# Engineering a nanobody against Hypoxic response protein 1

Target, Hypoxic response protein 1: MAYVSEVMNTRVVSVPSHEQVTKAAQLMSEHNIGSIPVVDNGQIKGMLTDRDIVLRCVAEGKDPTHVKVGDIMTTGTVYITPHQSVDDAVRMMSYEQIRRLPVVEDGKLAGIISLADLARMRDHTEVAQAICEISKP

Starting nanobody, numbered sequentially along the chain: QVQLVESGGGLVQAGGSLRLSCAASGYTFSFLKMGWYRQAPGKERELVAGIRNSGTFKYYADSVKGRFTISRDNAKNTVYLQMNSLKPEDTAVYYCAATHDSYRRERYWGQGTQVTVSS

This is the structural model for those sequences.
Amino acid sequence: MAYVSEVMNTRVVSVPSHEQVTKAAQLMSEHNIGSIPVVDNGQIKGMLTDRDIVLRCVAEGKDPTHVKVGDIMTTGTVYITPHQSVDDAVRMMSYEQIRRLPVVEDGKLAGIISLADLARMRDHTEVAQAICEISKP
Amino acid sequence: QVQLVESGGGLVQAGGSLRLSCAASGYTFSFLKMGWYRQAPGKERELVAGIRNSGTFKYYADSVKGRFTISRDNAKNTVYLQMNSLKPEDTAVYYCAATHDSYRRERYWGQGTQVTVSS
Repeated sequence: MAYVSEVMNTRVVSVPSHEQVTKAAQLMSEHNIGSIPVVDNGQIKGMLTDRDIVLRCVAEGKDPTHVKVGDIMTTGTVYITPHQSVDDAVRMMSYEQIRRLPVVEDGKLAGIISLADLARMRDHTEVAQAICEISKP
Repeated sequence: QVQLVESGGGLVQAGGSLRLSCAASGYTFSFLKMGWYRQAPGKERELVAGIRNSGTFKYYADSVKGRFTISRDNAKNTVYLQMNSLKPEDTAVYYCAATHDSYRRERYWGQGTQVTVSS
């Protein structure tokens, strides 16, 4: 059984909370990701998703060049530790209905684990089951 | 808005049991994904156990698997956490959380209930 520390990506694209939403959206496009950890001085503050941008900026008629990431990010998100199992990470992603899970230790972002990365390393059945649970209402 | 009230915390000896309850109001309970989180002093709030709307999918953190059981009673609008074989490291404030099934998936928190496990 593998641990999160063994499979997580330690080179994580992140943004500070004071950054403009436009920059975060550009990073999402450049890296083909739908969520970015928000990190100030190494401390995880939340996650910004493309859904957050649509619902809390664009849908509200706000200008993304004048809105800061910290103003619209999702707080109170779940994190996993490097010492937890990959099976726990998959179950947590299924429960939370998320595809990317920040790995945090002592408040600091240590990495990120994703279903896409796990699909290369695990039984396709487990990953398929997680995708089904994530897609449910 | 969704309102959550926890109860059942307290002081217990290691090896003992407690049952936490969380009563939900302000939204149709069967559309709420319910969870229990805990936060010890100086540590991050962590997801301990979760239960989906239907009750068919349950999550347990590795640290509590086999010792804690989450359940829900939709008739009473209540989620429970049965905590057995308690250890001093289980000491924390336990928070009930609800995520409703809307497009935004917003999360709501209770005020927390203290659980203290003495050796």

All structures and effects on binding described here were computed, and none was measured in an experiment.

1. The first mutant changed Met34 to Val in CDR1 and Tyr103 to Lys in CDR3. The backbone of Met34 had hydrogen-bonded to target Tyr95, and Tyr103 had rested against target Leu55. The result was a predicted gain, and this mutant became the parent. Val34 kept the backbone bond, Lys103 found no stable partner, and the backbone of binder Tyr60 gained a hydrogen bond to target Arg91. These contacts did not reveal which edit helped.

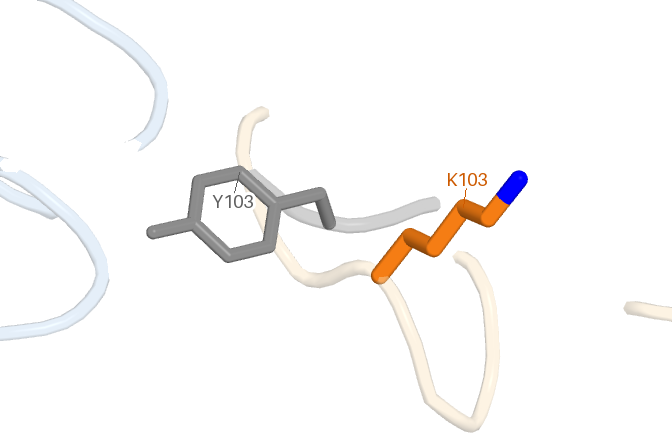
Tyr103 to Lys, with the old binder laid onto the new pose, the old side chain gray and the new one orange; target residues, blue in close-ups, are too distant to appear. These views use one predicted model apiece and draw its polar contacts as dashes; the description keeps to bonds found in a majority of the models.

2. Phe57 to Leu in CDR2 was paired with Arg105 to Pro in CDR3. Phe57 had packed against target Ser94, Tyr95 and Glu133, and Arg105 against target Arg56 despite their like charges. The pair was predicted to be harmful and was dropped. Leu57 no longer reached Ser94, while Pro105 met target Thr74 instead of Arg56. Either reduced packing or a stiffened loop could have been responsible.

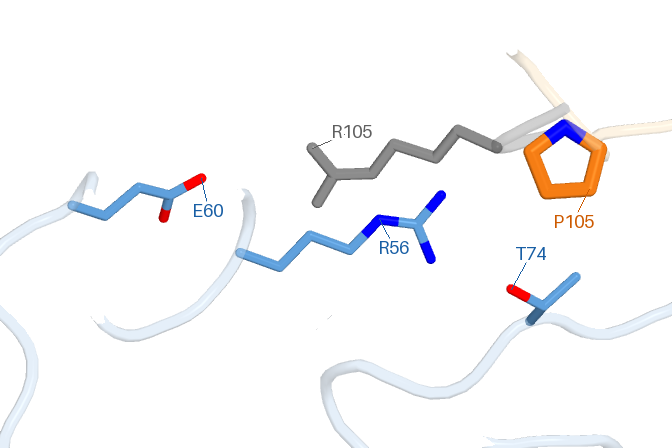
Arg105 to Pro, with target Arg56, Glu60 and Thr74.

3. Lys33 to Trp in CDR1 and Arg107 to Met in CDR3 replaced residues that both formed salt bridges with target Glu96. They had also hydrogen-bonded to the target backbone, at Tyr95 and Gly76 respectively. A large predicted loss followed, and the parent stayed. The mutant could not be placed reliably on the target. Lost positive charge or tryptophan's bulk may have been the cause.

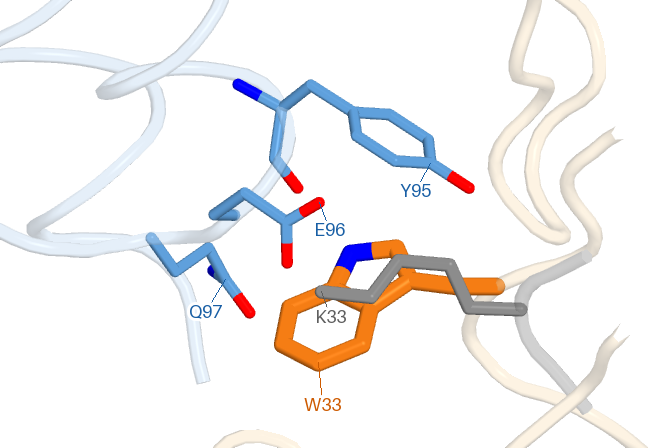
Lys33 to Trp, with target Tyr95, Glu96 and Gln97.

4. The next mutant combined Gly35 to Pro in CDR1 with Tyr59 to Leu in CDR2. Gly35 had only grazed target Tyr95, whereas Tyr59 had hydrogen-bonded to target Asp88 and packed against it, Arg91, Met92 and Tyr95. Predicted to be very harmful, the combination was discarded. Leu59 reached only Met92 and Tyr95, and binder Val34 lost its backbone bond. Leucine probably covered the target helix too poorly, and proline may have distorted the neighboring backbone.

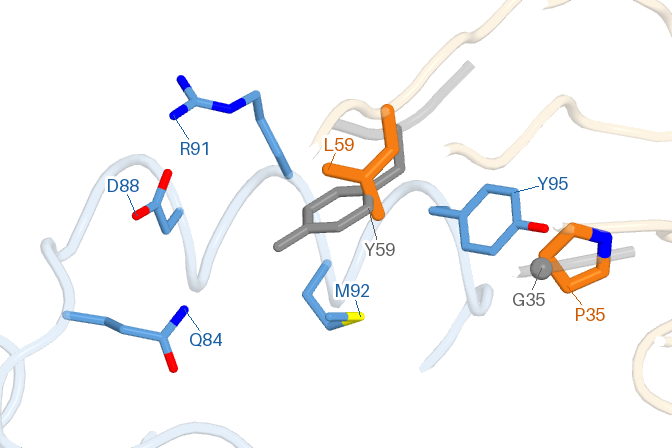
Tyr59 to Leu and Gly35 to Pro, with target Asp88, Arg91, Met92 and Tyr95.

5. Arg104 to Pro altered a CDR3 residue in light contact with target Arg56, Thr74, Glu96 and Ile98. This gave a predicted loss and was not kept. Pro104 made no lasting contact, although binder Arg105 now touched Thr74. Even a loosely held positive charge may have been useful near Glu96, or proline may have constrained the loop.

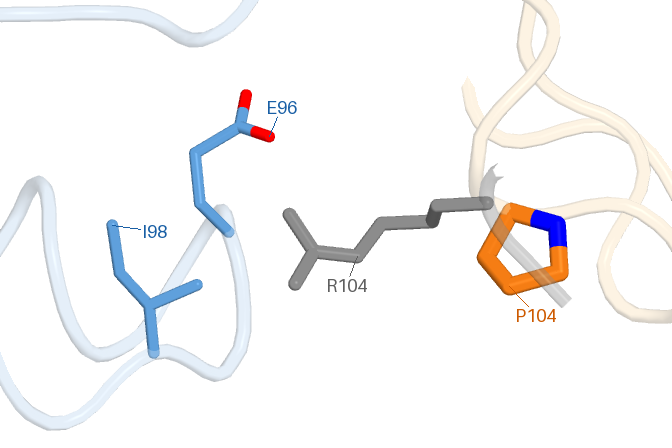
Arg104 to Pro, with target Glu96 and Ile98.

6. Phe57 to Ser was tested with Arg107 to Met. The phenylalanine had lain against target Ser94, Tyr95 and Glu133, and the arginine had bonded to target Gly76 and Glu96. Together the edits were predicted to be helpful, and both entered the parent. Ser57 hardly touched the target, and Met107 kept only the packing on Gly76. However, hydrogen bonds involving backbone atoms appeared from binder Ile51 and Arg52 to Tyr95, and from binder Arg104 to Gly76, perhaps outweighing the lost contacts. Tolerance of Met107 here cast suspicion on Trp33 in mutant 3.

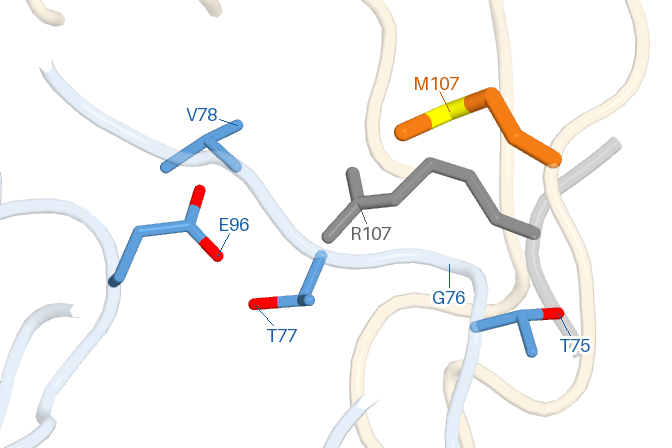
Arg107 to Met, with target Thr75, Gly76, Thr77, Val78 and Glu96.

7. Ser57 to Arg replaced the new serine, which had merely brushed target Tyr95 and Glu133. The edit brought a predicted gain and was carried forward. Arg57 packed against target Tyr95 and Gln97, hydrogen-bonded to Gln97 and formed a salt bridge with Glu133. Its long, positively charged side chain apparently reached polar partners that serine could not.

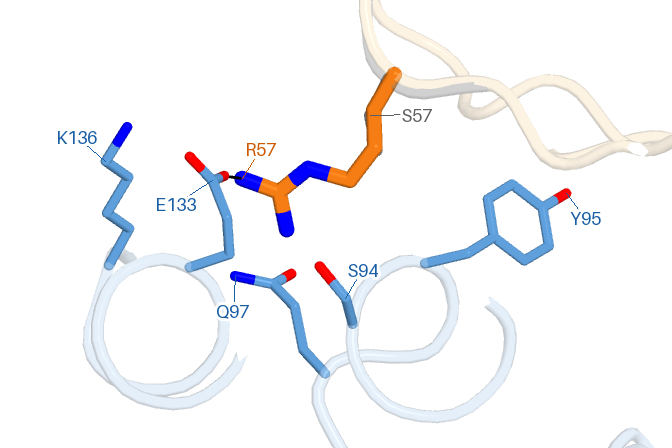
Ser57 to Arg, with target Ser94, Tyr95, Gln97, Glu133 and Lys136.

8. Val34 to Pro changed a residue that by now had only marginal contact with target Tyr95. The predicted loss was large, so valine stayed. Pro34 touched Tyr95 just as lightly, leaving the result unexplained by its own contacts. Elsewhere, binder Arg57 and Thr99 lost packing on target Gln97 and Gly76 respectively. Proline lacks an amide hydrogen and may have disturbed the strand supporting the binding loops.

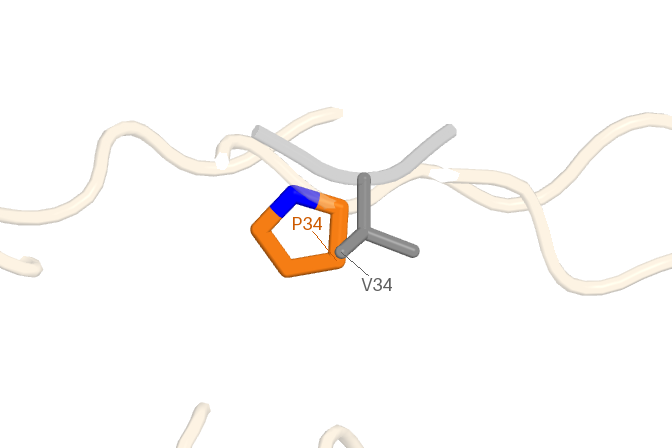
Val34 to Pro, with no target residue near enough to be drawn.

9. Tyr59 to Thr shortened the side chain that spanned target Asp88, Arg91, Met92 and Tyr95. This edit alone was predicted to be very harmful and was rejected. Thr59 retained only Tyr95, the nanobody shifted, and binder Lys33 lost its salt bridge to target Glu96. The tyrosine therefore seemed to anchor the whole pose.

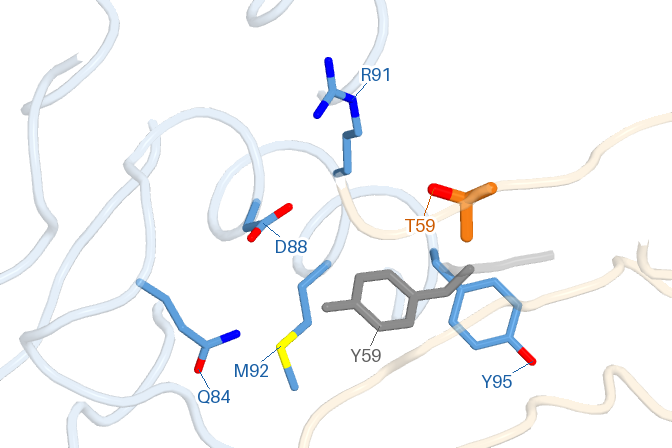
Tyr59 to Thr, with target Gln84, Asp88, Arg91, Met92 and Tyr95.

10. Gly50 to Tyr in CDR2 accompanied Arg105 to Met. Gly50 had skimmed target Tyr95, while Arg105 had packed against target Arg56 and hydrogen-bonded to target Asp71 and Thr75. The parent was retained after a large predicted loss. No trustworthy model of the complex emerged. A ring in place of glycine might have crowded Tyr95, and methionine could not have reproduced arginine's bond to the Asp71 backbone.

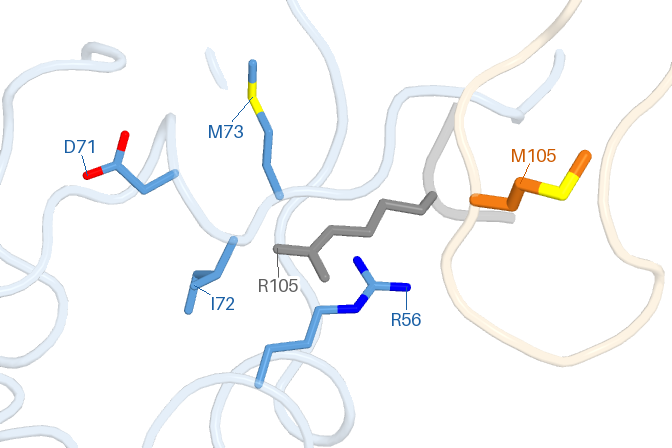
Arg105 to Met, laid onto the parent's pose, with target Arg56, Asp71, Ile72 and Met73.

11. Tyr59 to Phe removed the hydroxyl that bonded to target Asp88, and Thr99 to Pro replaced a CDR3 residue lying against target Gly76. The two were predicted to be strongly harmful, and neither was kept. Phe59 still packed against target Arg91, Met92 and Tyr95 but lost Asp88. Pro99 had no steady partner, and binder Arg104 lost its backbone bond to Gly76, so both sites may have contributed.

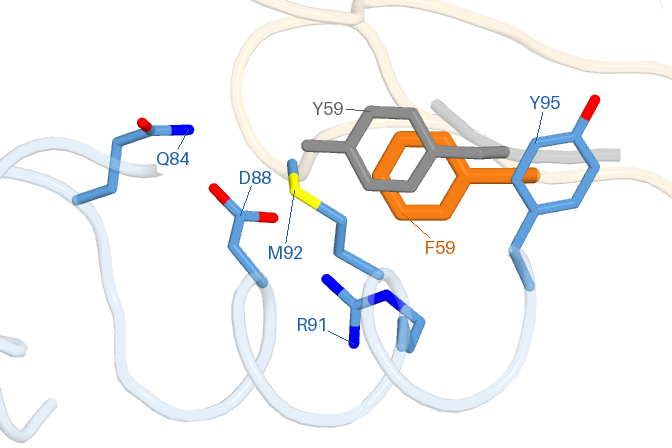
Tyr59 to Phe, with target Gln84, Asp88, Arg91, Met92 and Tyr95.

12. Arg52 to Leu in CDR2 was combined with Arg104 to Glu. Arg52 had hydrogen-bonded to target Tyr95 and Gln97, and Arg104 had engaged target Gly76 and formed a salt bridge with target Glu96. A large predicted loss ruled the mutant out. Leu52 kept only the packing on Tyr95, and Glu104 merely grazed target Arg56. Leucine's side chain cannot hydrogen-bond, and Glu96 probably repelled the glutamate.

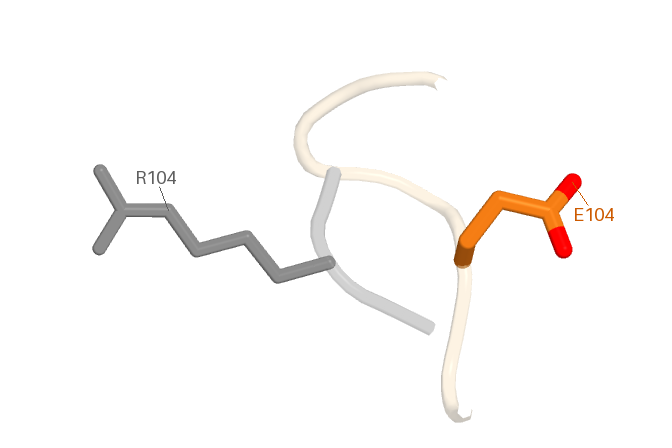
Arg104 to Glu, with the old binder laid onto the new pose and no target residue near enough to be drawn.

13. Tyr59 to Phe returned alongside Arg104 to Lys, altering the partners of target Asp88 and Glu96 respectively. The outcome was a predicted loss, and the parent stood. Lys104 preserved the salt bridge and hydrogen bonds, losing only packing on Glu96, whereas Phe59 again lost Asp88. The missing hydroxyl was thus a plausible cause, though it was not tested alone. The steeper loss in mutant 11 suggested that Pro99 cost more than Lys104.

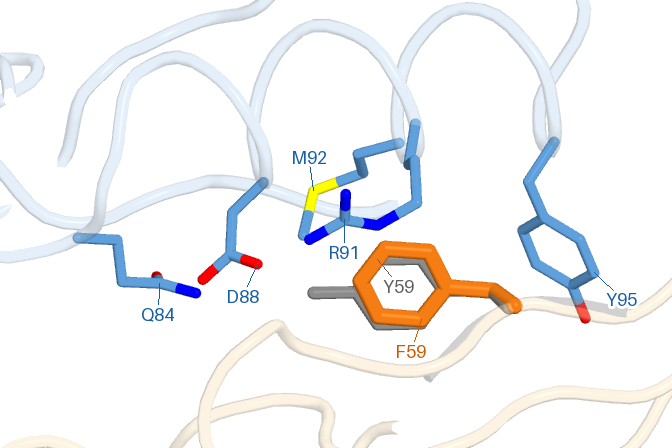
Tyr59 to Phe beside target Gln84, Asp88, Arg91, Met92 and Tyr95.

14. Arg105 to Gly removed the side chain that lay against target Arg56 and bonded to the backbone of target Asp71. It was predicted to be very harmful, and arginine was retained. Gly105 kept only a hydrogen bond from its backbone to target Thr75, and neighboring binder residues Lys103 and Arg104 also lost backbone bonds. Despite the like charge nearby, Arg105 apparently held CDR3 in place better than flexible glycine could.

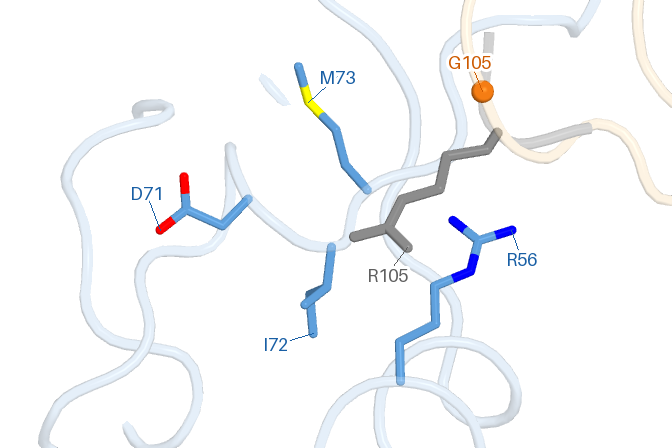
Arg105 to Gly, with target Arg56, Asp71, Ile72 and Met73.

15. Lys33 to Asn was joined with Arg52 to Met. Lys33 had paired with target Glu96, and Arg52 had bonded to target Tyr95 and Gln97. This mutant was set aside with a large predicted loss. Its position on the target was too uncertain to assign contacts. Removing both positive side chains probably weakened the polar network around Glu96, but their shares could not be separated.

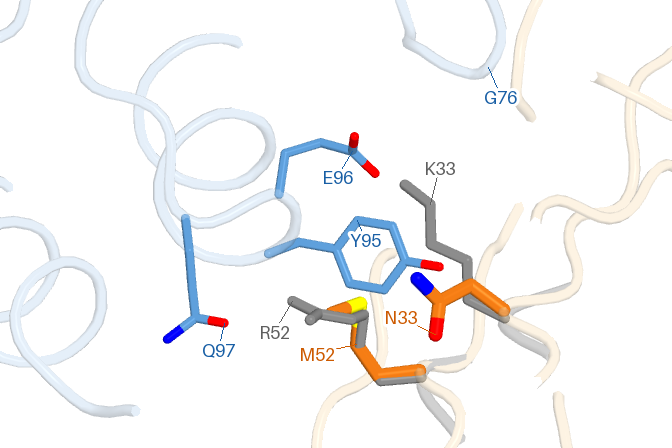
Arg52 to Met and Lys33 to Asn, laid onto the parent's pose, with target Gly76, Tyr95, Glu96 and Gln97.

16. Tyr59 to Asp and Arg104 to Leu replaced the ring lying between target Asp88 and Tyr95 and the arginine engaging target Gly76 and Glu96. The edits were predicted to be severely harmful and were discarded. The nanobody moved, leaving Asp59 in faint contact with target Arg91 and Tyr95, and Leu104 with target Arg51 and Leu55. Aspartate was probably too small and unfavorably charged beside Asp88, while leucine offered Glu96 no opposite charge.

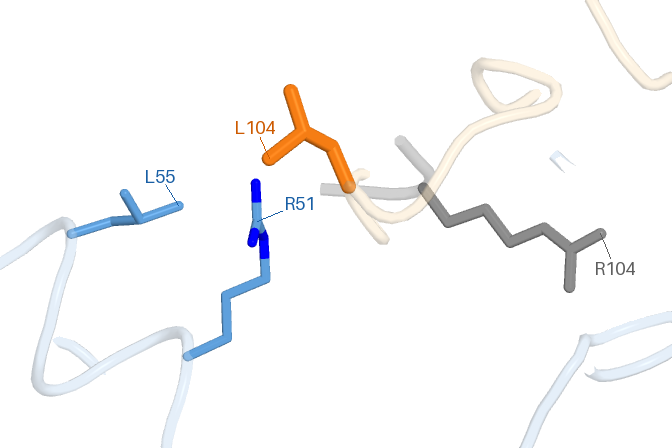
Arg104 to Leu, with the old binder laid onto the new pose, beside target Arg51 and Leu55.

The best design was mutant 7, a large predicted gain over the start. Its net edits were Met34 to Val, Phe57 to Arg, Tyr103 to Lys and Arg107 to Met.

Final nanobody: QVQLVESGGGLVQAGGSLRLSCAASGYTFSFLKVGWYRQAPGKERELVAGIRNSGTRKYYADSVKGRFTISRDNAKNTVYLQMNSLKPEDTAVYYCAATHDSKRREMYWGQGTQVTVSS

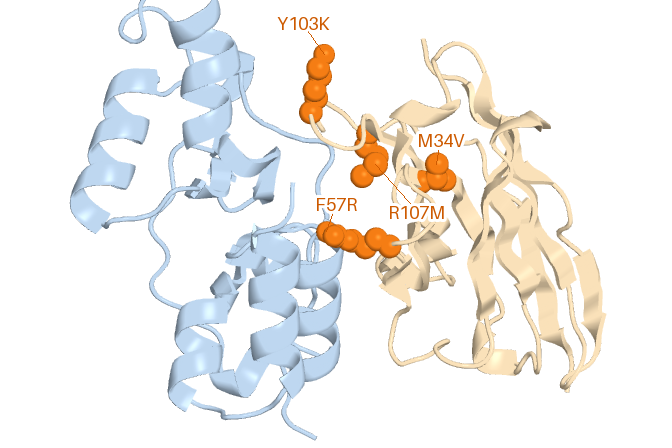
The final complex, with the target pale blue, the binder pale orange and side chains that differ from the start as orange spheres.

The predictions favored a binder that gripped both the target helix from Asp88 to Glu96 and the target loop around Gly76. At binder position 59 they favored tyrosine, with its ring along the helix and its hydroxyl on Asp88. At 57, arginine suited target Gln97 and Glu133, and at 105 it appeared to secure CDR3. Evidence mostly from paired edits also supported positive side chains at 33 and 104 facing target Glu96, and arginine at 52 beside target Tyr95 and Gln97. Positive charge was not needed everywhere, since methionine served at 107. The predictions argued against shrinking Tyr59 and, less directly, against bulky rings at 33 or 50 and acidic residues at 59 or 104. They also disfavored proline, since every mutant that introduced it, at 34, 35, 99, 104 or 105, gave a predicted loss.